Mutations in a minibinder designed against nitroreductase

Target, nitroreductase: MAEQKNDEFIEPSPEEIVLFTKEHVSQMEQSDGDDVWLLAGMDHVLVHTVGRKSGRMHKVALPFWADENGHRVVVGSFAGAAKHPSWFVNLSDRRANPQLLVRVQHATYWSVPEILEGDEYTKTWSALTADRAYYANYQTRTDRQIPLIRLPETSVIASRG

Starting binder: RRRFSFSSSESSEDTVEFLFDIIRNNDGSSVYFDKLFFLLDIFVNFNEEDDFPEIEKLLSMLA

Here is the predicted structure of the unmutated complex.
Amino acid sequence: MAEQKNDEFIEPSPEEIVLFTKEHVSQMEQSDGDDVWLLAGMDHVLVHTVGRKSGRMHKVALPFWADENGHRVVVGSFAGAAKHPSWFVNLSDRRANPQLLVRVQHATYWSVPEILEGDEYTKTWSALTADRAYYANYQTRTDRQIPLIRLPETSVIASRG
Amino acid sequence: RRRFSFSSSESSEDTVEFLFDIIRNNDGSSVYFDKLFFLLDIFVNFNEEDDFPEIEKLLSMLA
Repeated sequence: MAEQKNDEFIEPSPEEIVLFTKEHVSQMEQSDGDDVWLLAGMDHVLVHTVGRKSGRMHKVALPFWADENGHRVVVGSFAGAAKHPSWFVNLSDRRANPQLLVRVQHATYWSVPEILEGDEYTKTWSALTADRAYYANYQTRTDRQIPLIRLPETSVIASRG
Repeated sequence: RRRFSFSSSESSEDTVEFLFDIIRNNDGSSVYFDKLFFLLDIFVNFNEEDDFPEIEKLLSMLA
């Protein structure tokens, strides 16, 4: 199947990106459907962080990648932006975020996030980019090391569905 | 047949619905694939107003 080429693809404005993100989170809060939680062929988590300065709750819908042991990994890629995404910066502040409230399609749990380093980072990055090659492209666009964060289930709060 | 054409002057909500439809119907073989994954990575990583200047820079790379 071929639709019209790039000439008919309308790039969203920055304001439309904000709206898309808020709408996706809203849908995740209202539905357990695959069409919400499995977006673009990727399973998603809904992560809640506390802003390290504001104290406000922030919600972010992130695709995750399952490592060889089935653990969920989220990627702070931000399409290769020069700066880390704000959710990662907040997550890294362990005083503000000693643990995270994480929702997946059918469960909610507390997670103490694990920011991967050293050999563990290298092995995970190699496996991730072998499976999802576009992350390697994003890394070529930035001097920061794109972070990998494991979100283990520290305790389950409730099963959904 | 369903056809999603945006009036570029009309509604941001229509644009957002169009993007959801493209992403949900995408099987990885679409001519939009690279742009869609780039945009999706922006969407999922945007979280706060402090991220907004990075969005503007990233969008300029789609042109």

All structures and changes in binding described here were predicted by computation rather than measured.

Design 1 changed the starting binder by R to H at position 24 and N to V at position 45. Predicted binding was greatly reduced, and the starting binder remained the incumbent. In helix 1, R24 had hydrogen bonded to target Q27 and the D35 backbone; in helix 2, N45 had hydrogen bonded to target W87. Histidine has less reach and valine's side chain cannot hydrogen bond, but without a reliable modelled pose the cause stayed uncertain.

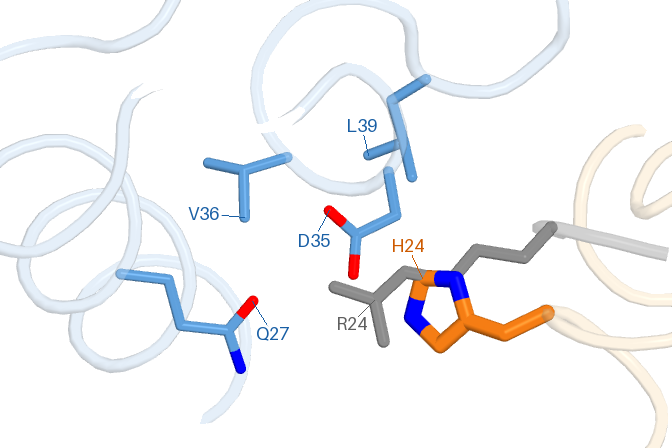
R to H at position 24, laid onto the earlier pose near target Q27 and D35, with the old side chain gray, the new one orange and target residues blue. These views use one predicted model apiece and draw its polar contacts as dashes; the text follows the consensus of the predictions, so the two can differ.

Design 2 combined I to L at position 23, V to S at position 44 and L to A at position 58. Predicted binding improved, making it the incumbent. Binder L23 stayed against target F20 and formed a backbone-to-backbone hydrogen bond with target A40. The small S44 kept target L62 but left P63, while A58 in helix 3 gave up target F78, A79 and A81. Smaller side chains may have let the helices settle differently, though no single mutation could be credited.

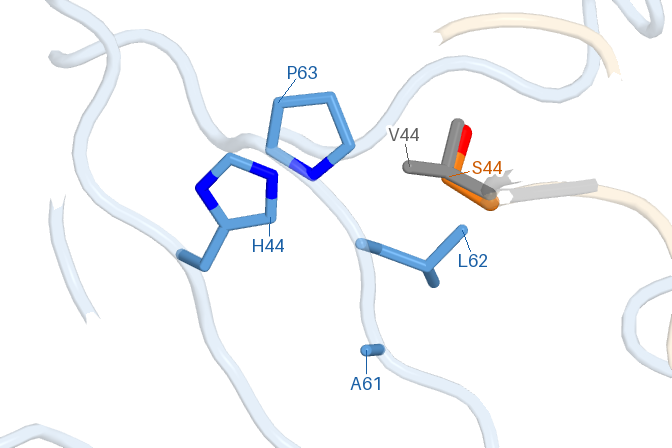
V to S at position 44, beside target L62 and P63.

Design 3 carried F to M at position 20, F to K at position 38 and A to L at position 63. These were expected to hurt binding and were dropped. Binder M20 retained the ring's partners, target F20, E23 and H24, and position 63 still only grazed the target. Binder K38 lost the packing on target A79 and R141 and brought a positive charge near that arginine, a plausible source of repulsion.

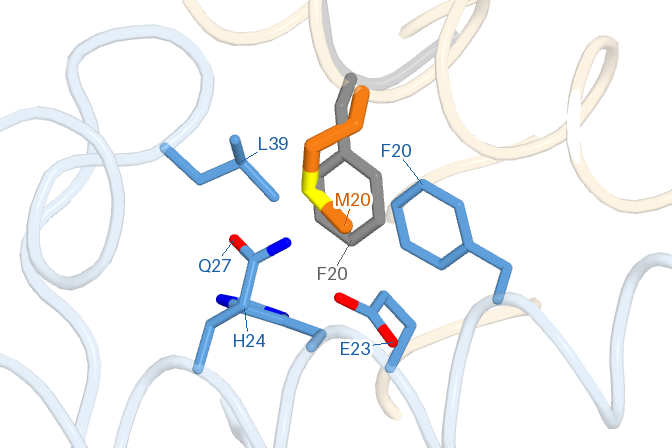
F to M at position 20, near target F20, E23, H24 and L39.

Design 4 introduced L to V at position 19, V to I at position 31 and L to A at position 59. Predicted binding fell sharply, so design 2 stood. Binder V19 no longer reached target P12, and A59 surrendered the leucine's packing on target P14 and I17. Loop position 31 had no stable contact either way. Thinner hydrophobic cover over the target's N-terminal region was a likely cost.

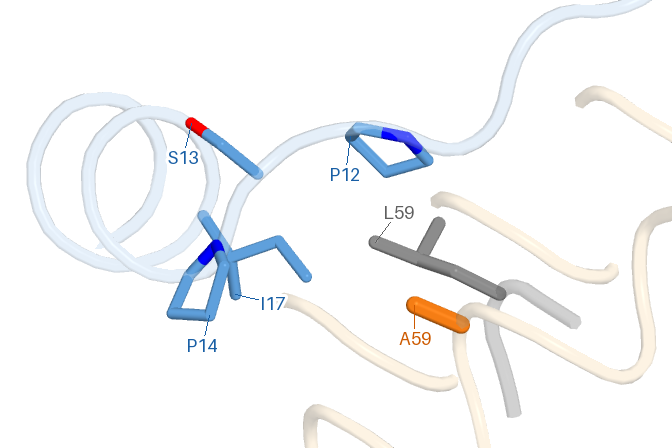
L to A at position 59, near target P14 and I17.

In design 5, R to Y at position 2, N to I at position 47 and E to L at position 48 were predicted to weaken binding and were not kept. Each removed a polar interaction from a binder loop: R2's salt bridge with target E8, N47's hydrogen bond to the target K59 backbone, and E48's hydrogen bond to target N90. New packing of I47 on target H58, V60, S86 and W87 apparently did not compensate.

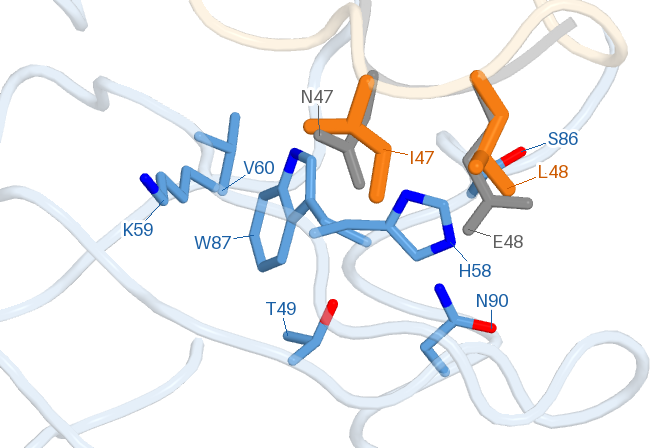
N to I at position 47 and E to L at position 48, near target H58, K59, W87 and N90.

Design 6 made the mutations R to Y at position 24, F to M at position 46 and E to W at position 54. Predicted binding was reduced, leaving the incumbent in place. Binder Y24 rested on target D34 and D35 without the arginine's hydrogen bonds, which may have mattered. M46 added target I17 to its neighbours V18 and T21, and the bulky W54 stayed against target F78 and K83 while exchanging A81 for A82.

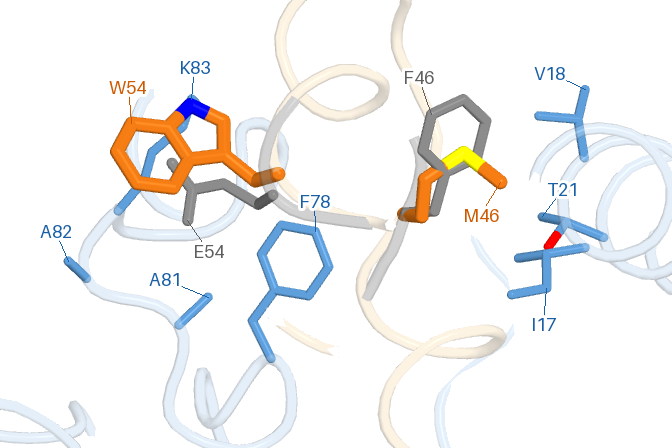
E to W at position 54 and F to M at position 46, near target I17, V18, F78 and K83.

Design 7 paired G to P at position 28 with E to N at position 54. Predicted binding improved greatly, and this became the incumbent. Binder N54 kept its packing on target F78, A81 and K83 and added a hydrogen bond to the K83 backbone, a natural partner for a short amide. P28 made no lasting contact but may have stiffened the loop after helix 1; nearby, binder F20 and L23 gained target L39. The two contributions could not be separated.

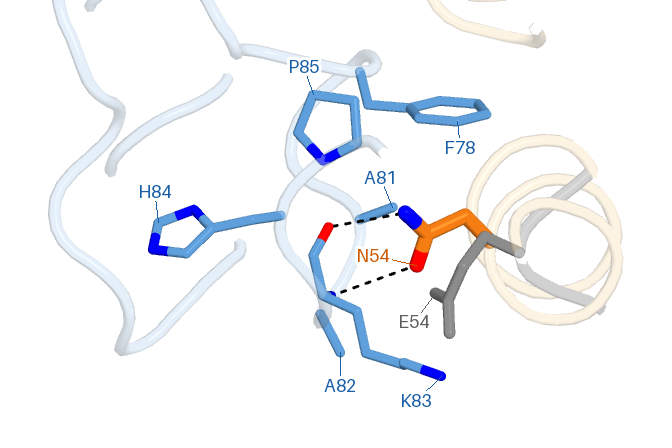
E to N at position 54, beside target F78, A81 and K83.

Design 8 combined D to N at position 27, L to E at position 39 and N to S at position 47. They were expected to hurt binding severely and were discarded. No dependable pose emerged. Binder L39 had lain on target F9 and P12, a nonpolar patch probably ill suited to a carboxylate, and serine might have been too short for N47's bond to the target K59 backbone. Binder D27 had lacked a regular partner.

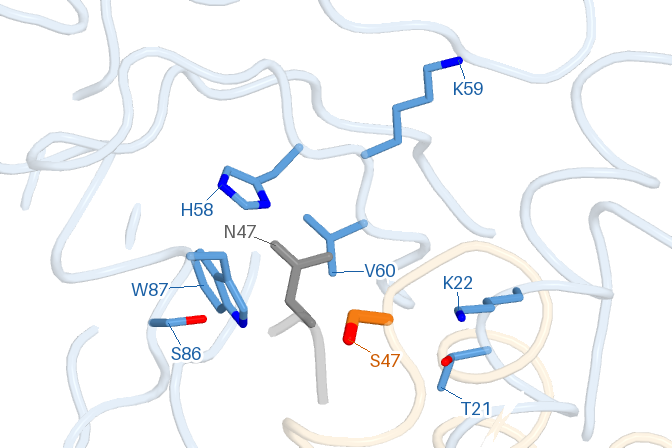
N to S at position 47, laid onto the earlier pose near target K59 and V60.

With F to V at position 20 and S to Y at position 29, design 9 showed much lower predicted binding and was set aside. The binder's phenylalanine had spanned target F20, E23, H24 and L39, whereas valine reached only target F20, probably leaving the site underfilled. Loop position 29 stayed clear of the target.

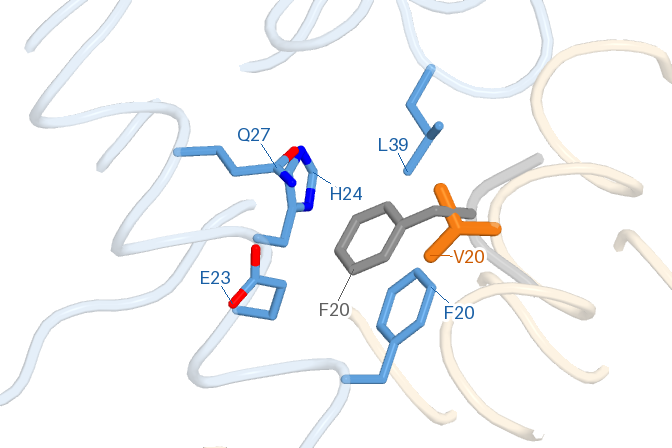
F to V at position 20, near target F20, E23, H24 and L39.

Design 10 carried F to Y at position 38, F to L at position 46 and D to S at position 50. Predicted binding was essentially unchanged, and design 7 remained the incumbent. Binder Y38 held target Y138 but lost A79, while L46 kept target I17 and V18 and traded T21 for F78. Position 50 stayed peripheral. Keeping a ring at 38 and a hydrophobic group at 46 seemed tolerable, although opposing effects may have cancelled.

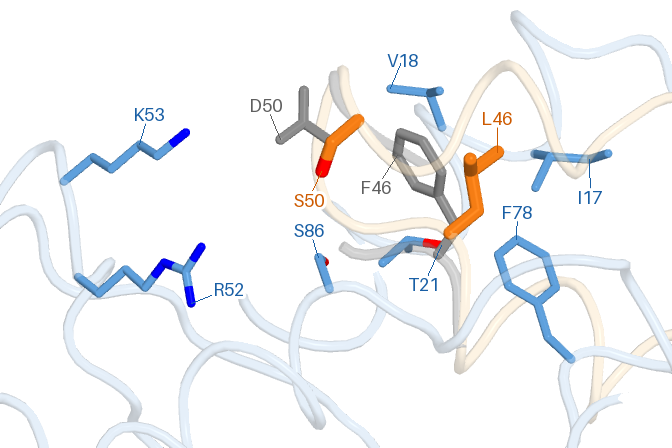
F to L at position 46 and D to S at position 50, near target I17, V18, F78 and S86.

Design 11 introduced V to K at position 16, Y to V at position 32 and S to M at position 44. A large loss of binding was predicted, and it was rejected. The model could not place this binder with confidence. Lysine put a charge where V16 had packed on target E16, L19 and F20, and valine removed a ring that had lain on target F9. Methionine may also have crowded target L62.

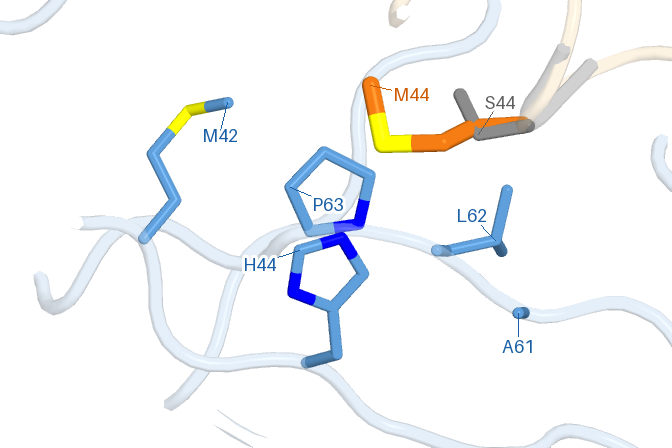
S to M at position 44, beside target L62 and P63.

In design 12, F to Y at position 20, F to V at position 37 and D to E at position 51 reduced predicted binding, and the incumbent stayed. Binder Y20 lost target E23, and V37 kept target Y134 but no longer reached A40 or M42. The longer E51 formed a salt bridge with target K83 in place of the aspartate's packing on F78 and hydrogen bonds to S86, suggesting that a new charge pair did not offset the lost fit.

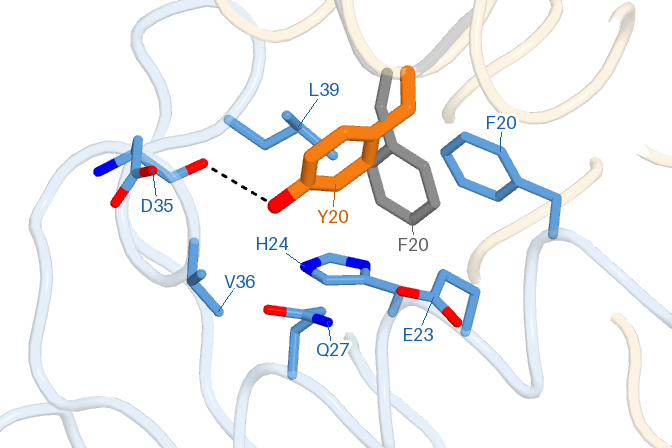
F to Y at position 20, near target F20, H24 and L39.

Design 13 made the mutations S to N at position 29, Y to D at position 32 and N to Q at position 54. They were predicted to weaken binding greatly and were not retained. Binder D32 lost the tyrosine's packing on target F9 and its hydrogen bond to the I10 backbone, the likeliest cost. Q54 preserved the asparagine's contacts and also bonded to the target A82 backbone, while N29 merely brushed target D7.

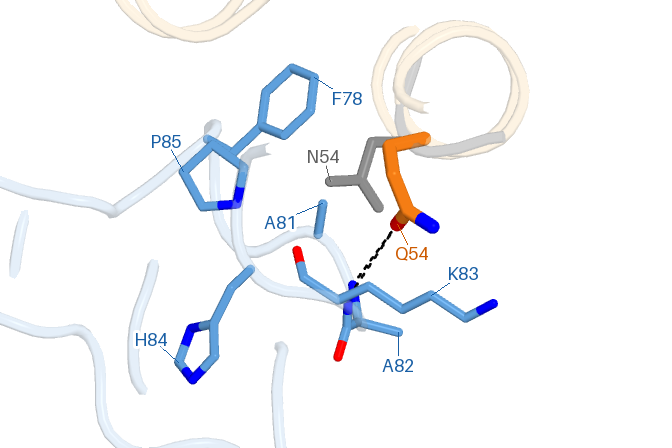
N to Q at position 54, near target F78, A82 and K83.

Design 14 combined S to Q at position 30, N to E at position 54 and I to M at position 55. Predicted binding declined, so design 7 was kept. Binder Q30 had no stable partner, E54 hydrogen bonded to the backbone of target A82 and K83, and M55 added target P14 to I17 and F78. These local contacts did not explain the decline, though elsewhere binder Y32 lost its bond to target I10.

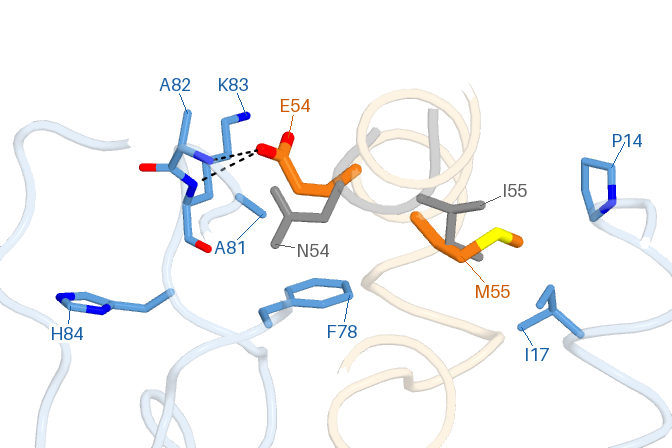
N to E at position 54 and I to M at position 55, near target P14, I17, F78 and K83.

Design 15 carried E to K at position 48, I to V at position 55 and M to Y at position 61. The set was expected to help binding and became the incumbent. Near the end of helix 3, methionine had only packed on target R141; Y61 packed on target G80 and R141 and hydrogen bonded to both backbones. A ring bearing a hydroxyl plausibly suited this spot, though it was not tested alone. Binder V55 retained target I17 and F78, while K48 kept target S86 but lost H58 and N90.

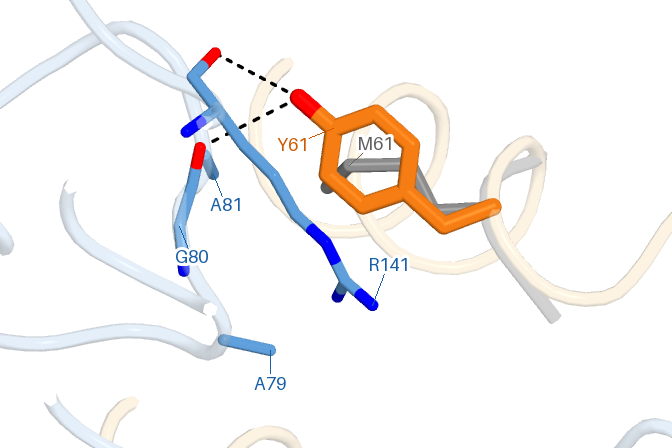
M to Y at position 61, beside target G80 and R141.

Design 16 introduced F to Y at position 18, F to A at position 43 and A to R at position 63. Predicted binding was reduced, and design 15 stood. Binder Y18 gained a hydrogen bond to the target I10 backbone, and R63 a salt bridge with target E11. However, A43 lost the ring's packing on target P12 and I17, probably opening a gap that those additions could not make up for.

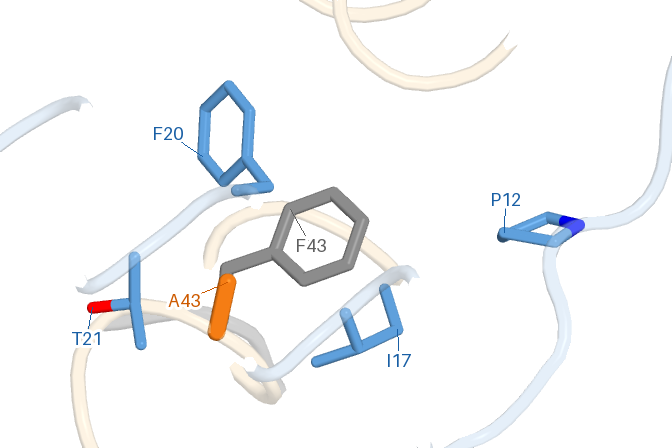
F to A at position 43, near target P12, I17 and F20.

In design 17, S to R at position 12, D to Y at position 41 and N to W at position 47 greatly reduced predicted binding and were dropped. The pose was unreliable, and each mutation had put bulk in place of a small hydrogen-bonding side chain. Binder S12 had bonded to target E15, N47 to the target K59 backbone, and D41 to target S77 and the backbone of F78 and A79, where tyrosine was unlikely to replace a carboxylate.

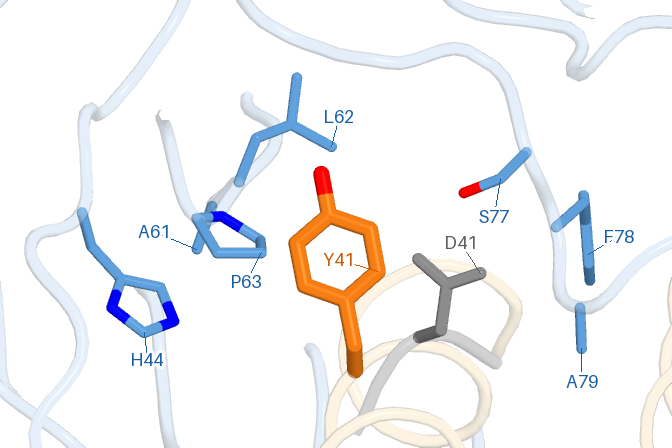
D to Y at position 41, laid onto the earlier pose near target S77, F78 and A79.

The best overall was design 15, which accumulated the mutations of designs 2, 7 and 15. It had a confidently modelled interface and far better predicted binding than the starting binder.

Its sequence: RRRFSFSSSESSEDTVEFLFDILRNNDPSSVYFDKLFFLLDIFSNFNKEDDFPNVEKALSYLA

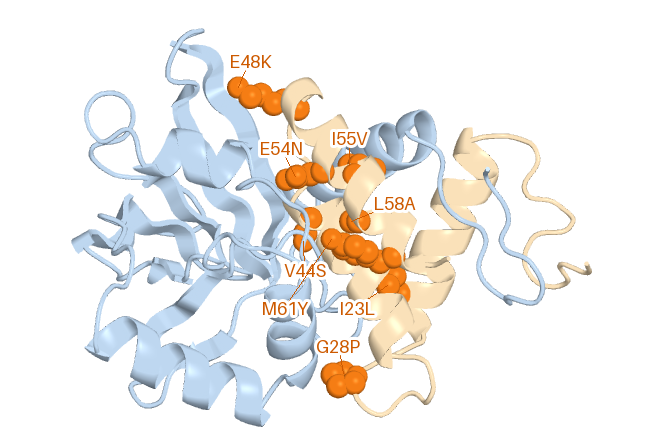
The final complex, with the target pale blue, the binder pale orange and side chains differing from the start as orange spheres.

Because mutations always came in groups, preferences at single positions remained inferences. The predictions favored hydrophobic cover of the target's N-terminal region, from F9 to F20, by binder V16, L19, F20, L39, F43 and a sizeable nonpolar residue at 46. They also favored aromatic rings at binder positions 37 and 38 against target Y134 and Y138, and a small residue at 44 beside target L62.

Around the target loop from S77 to W87, the predictions favored short polar side chains, namely binder D41, N45, D51 and N54, with Y61 reaching target G80 and R141. Binder R24 and N47 were best retained, bonding to target Q27 and the K59 backbone. Changes to avoid included shrinking the hydrophobic anchors or binder Y32, placing charge on nonpolar patches or lysine beside target R141, and enlarging the short hydrogen-bonding residues. Added contacts alone did not ensure better predicted binding.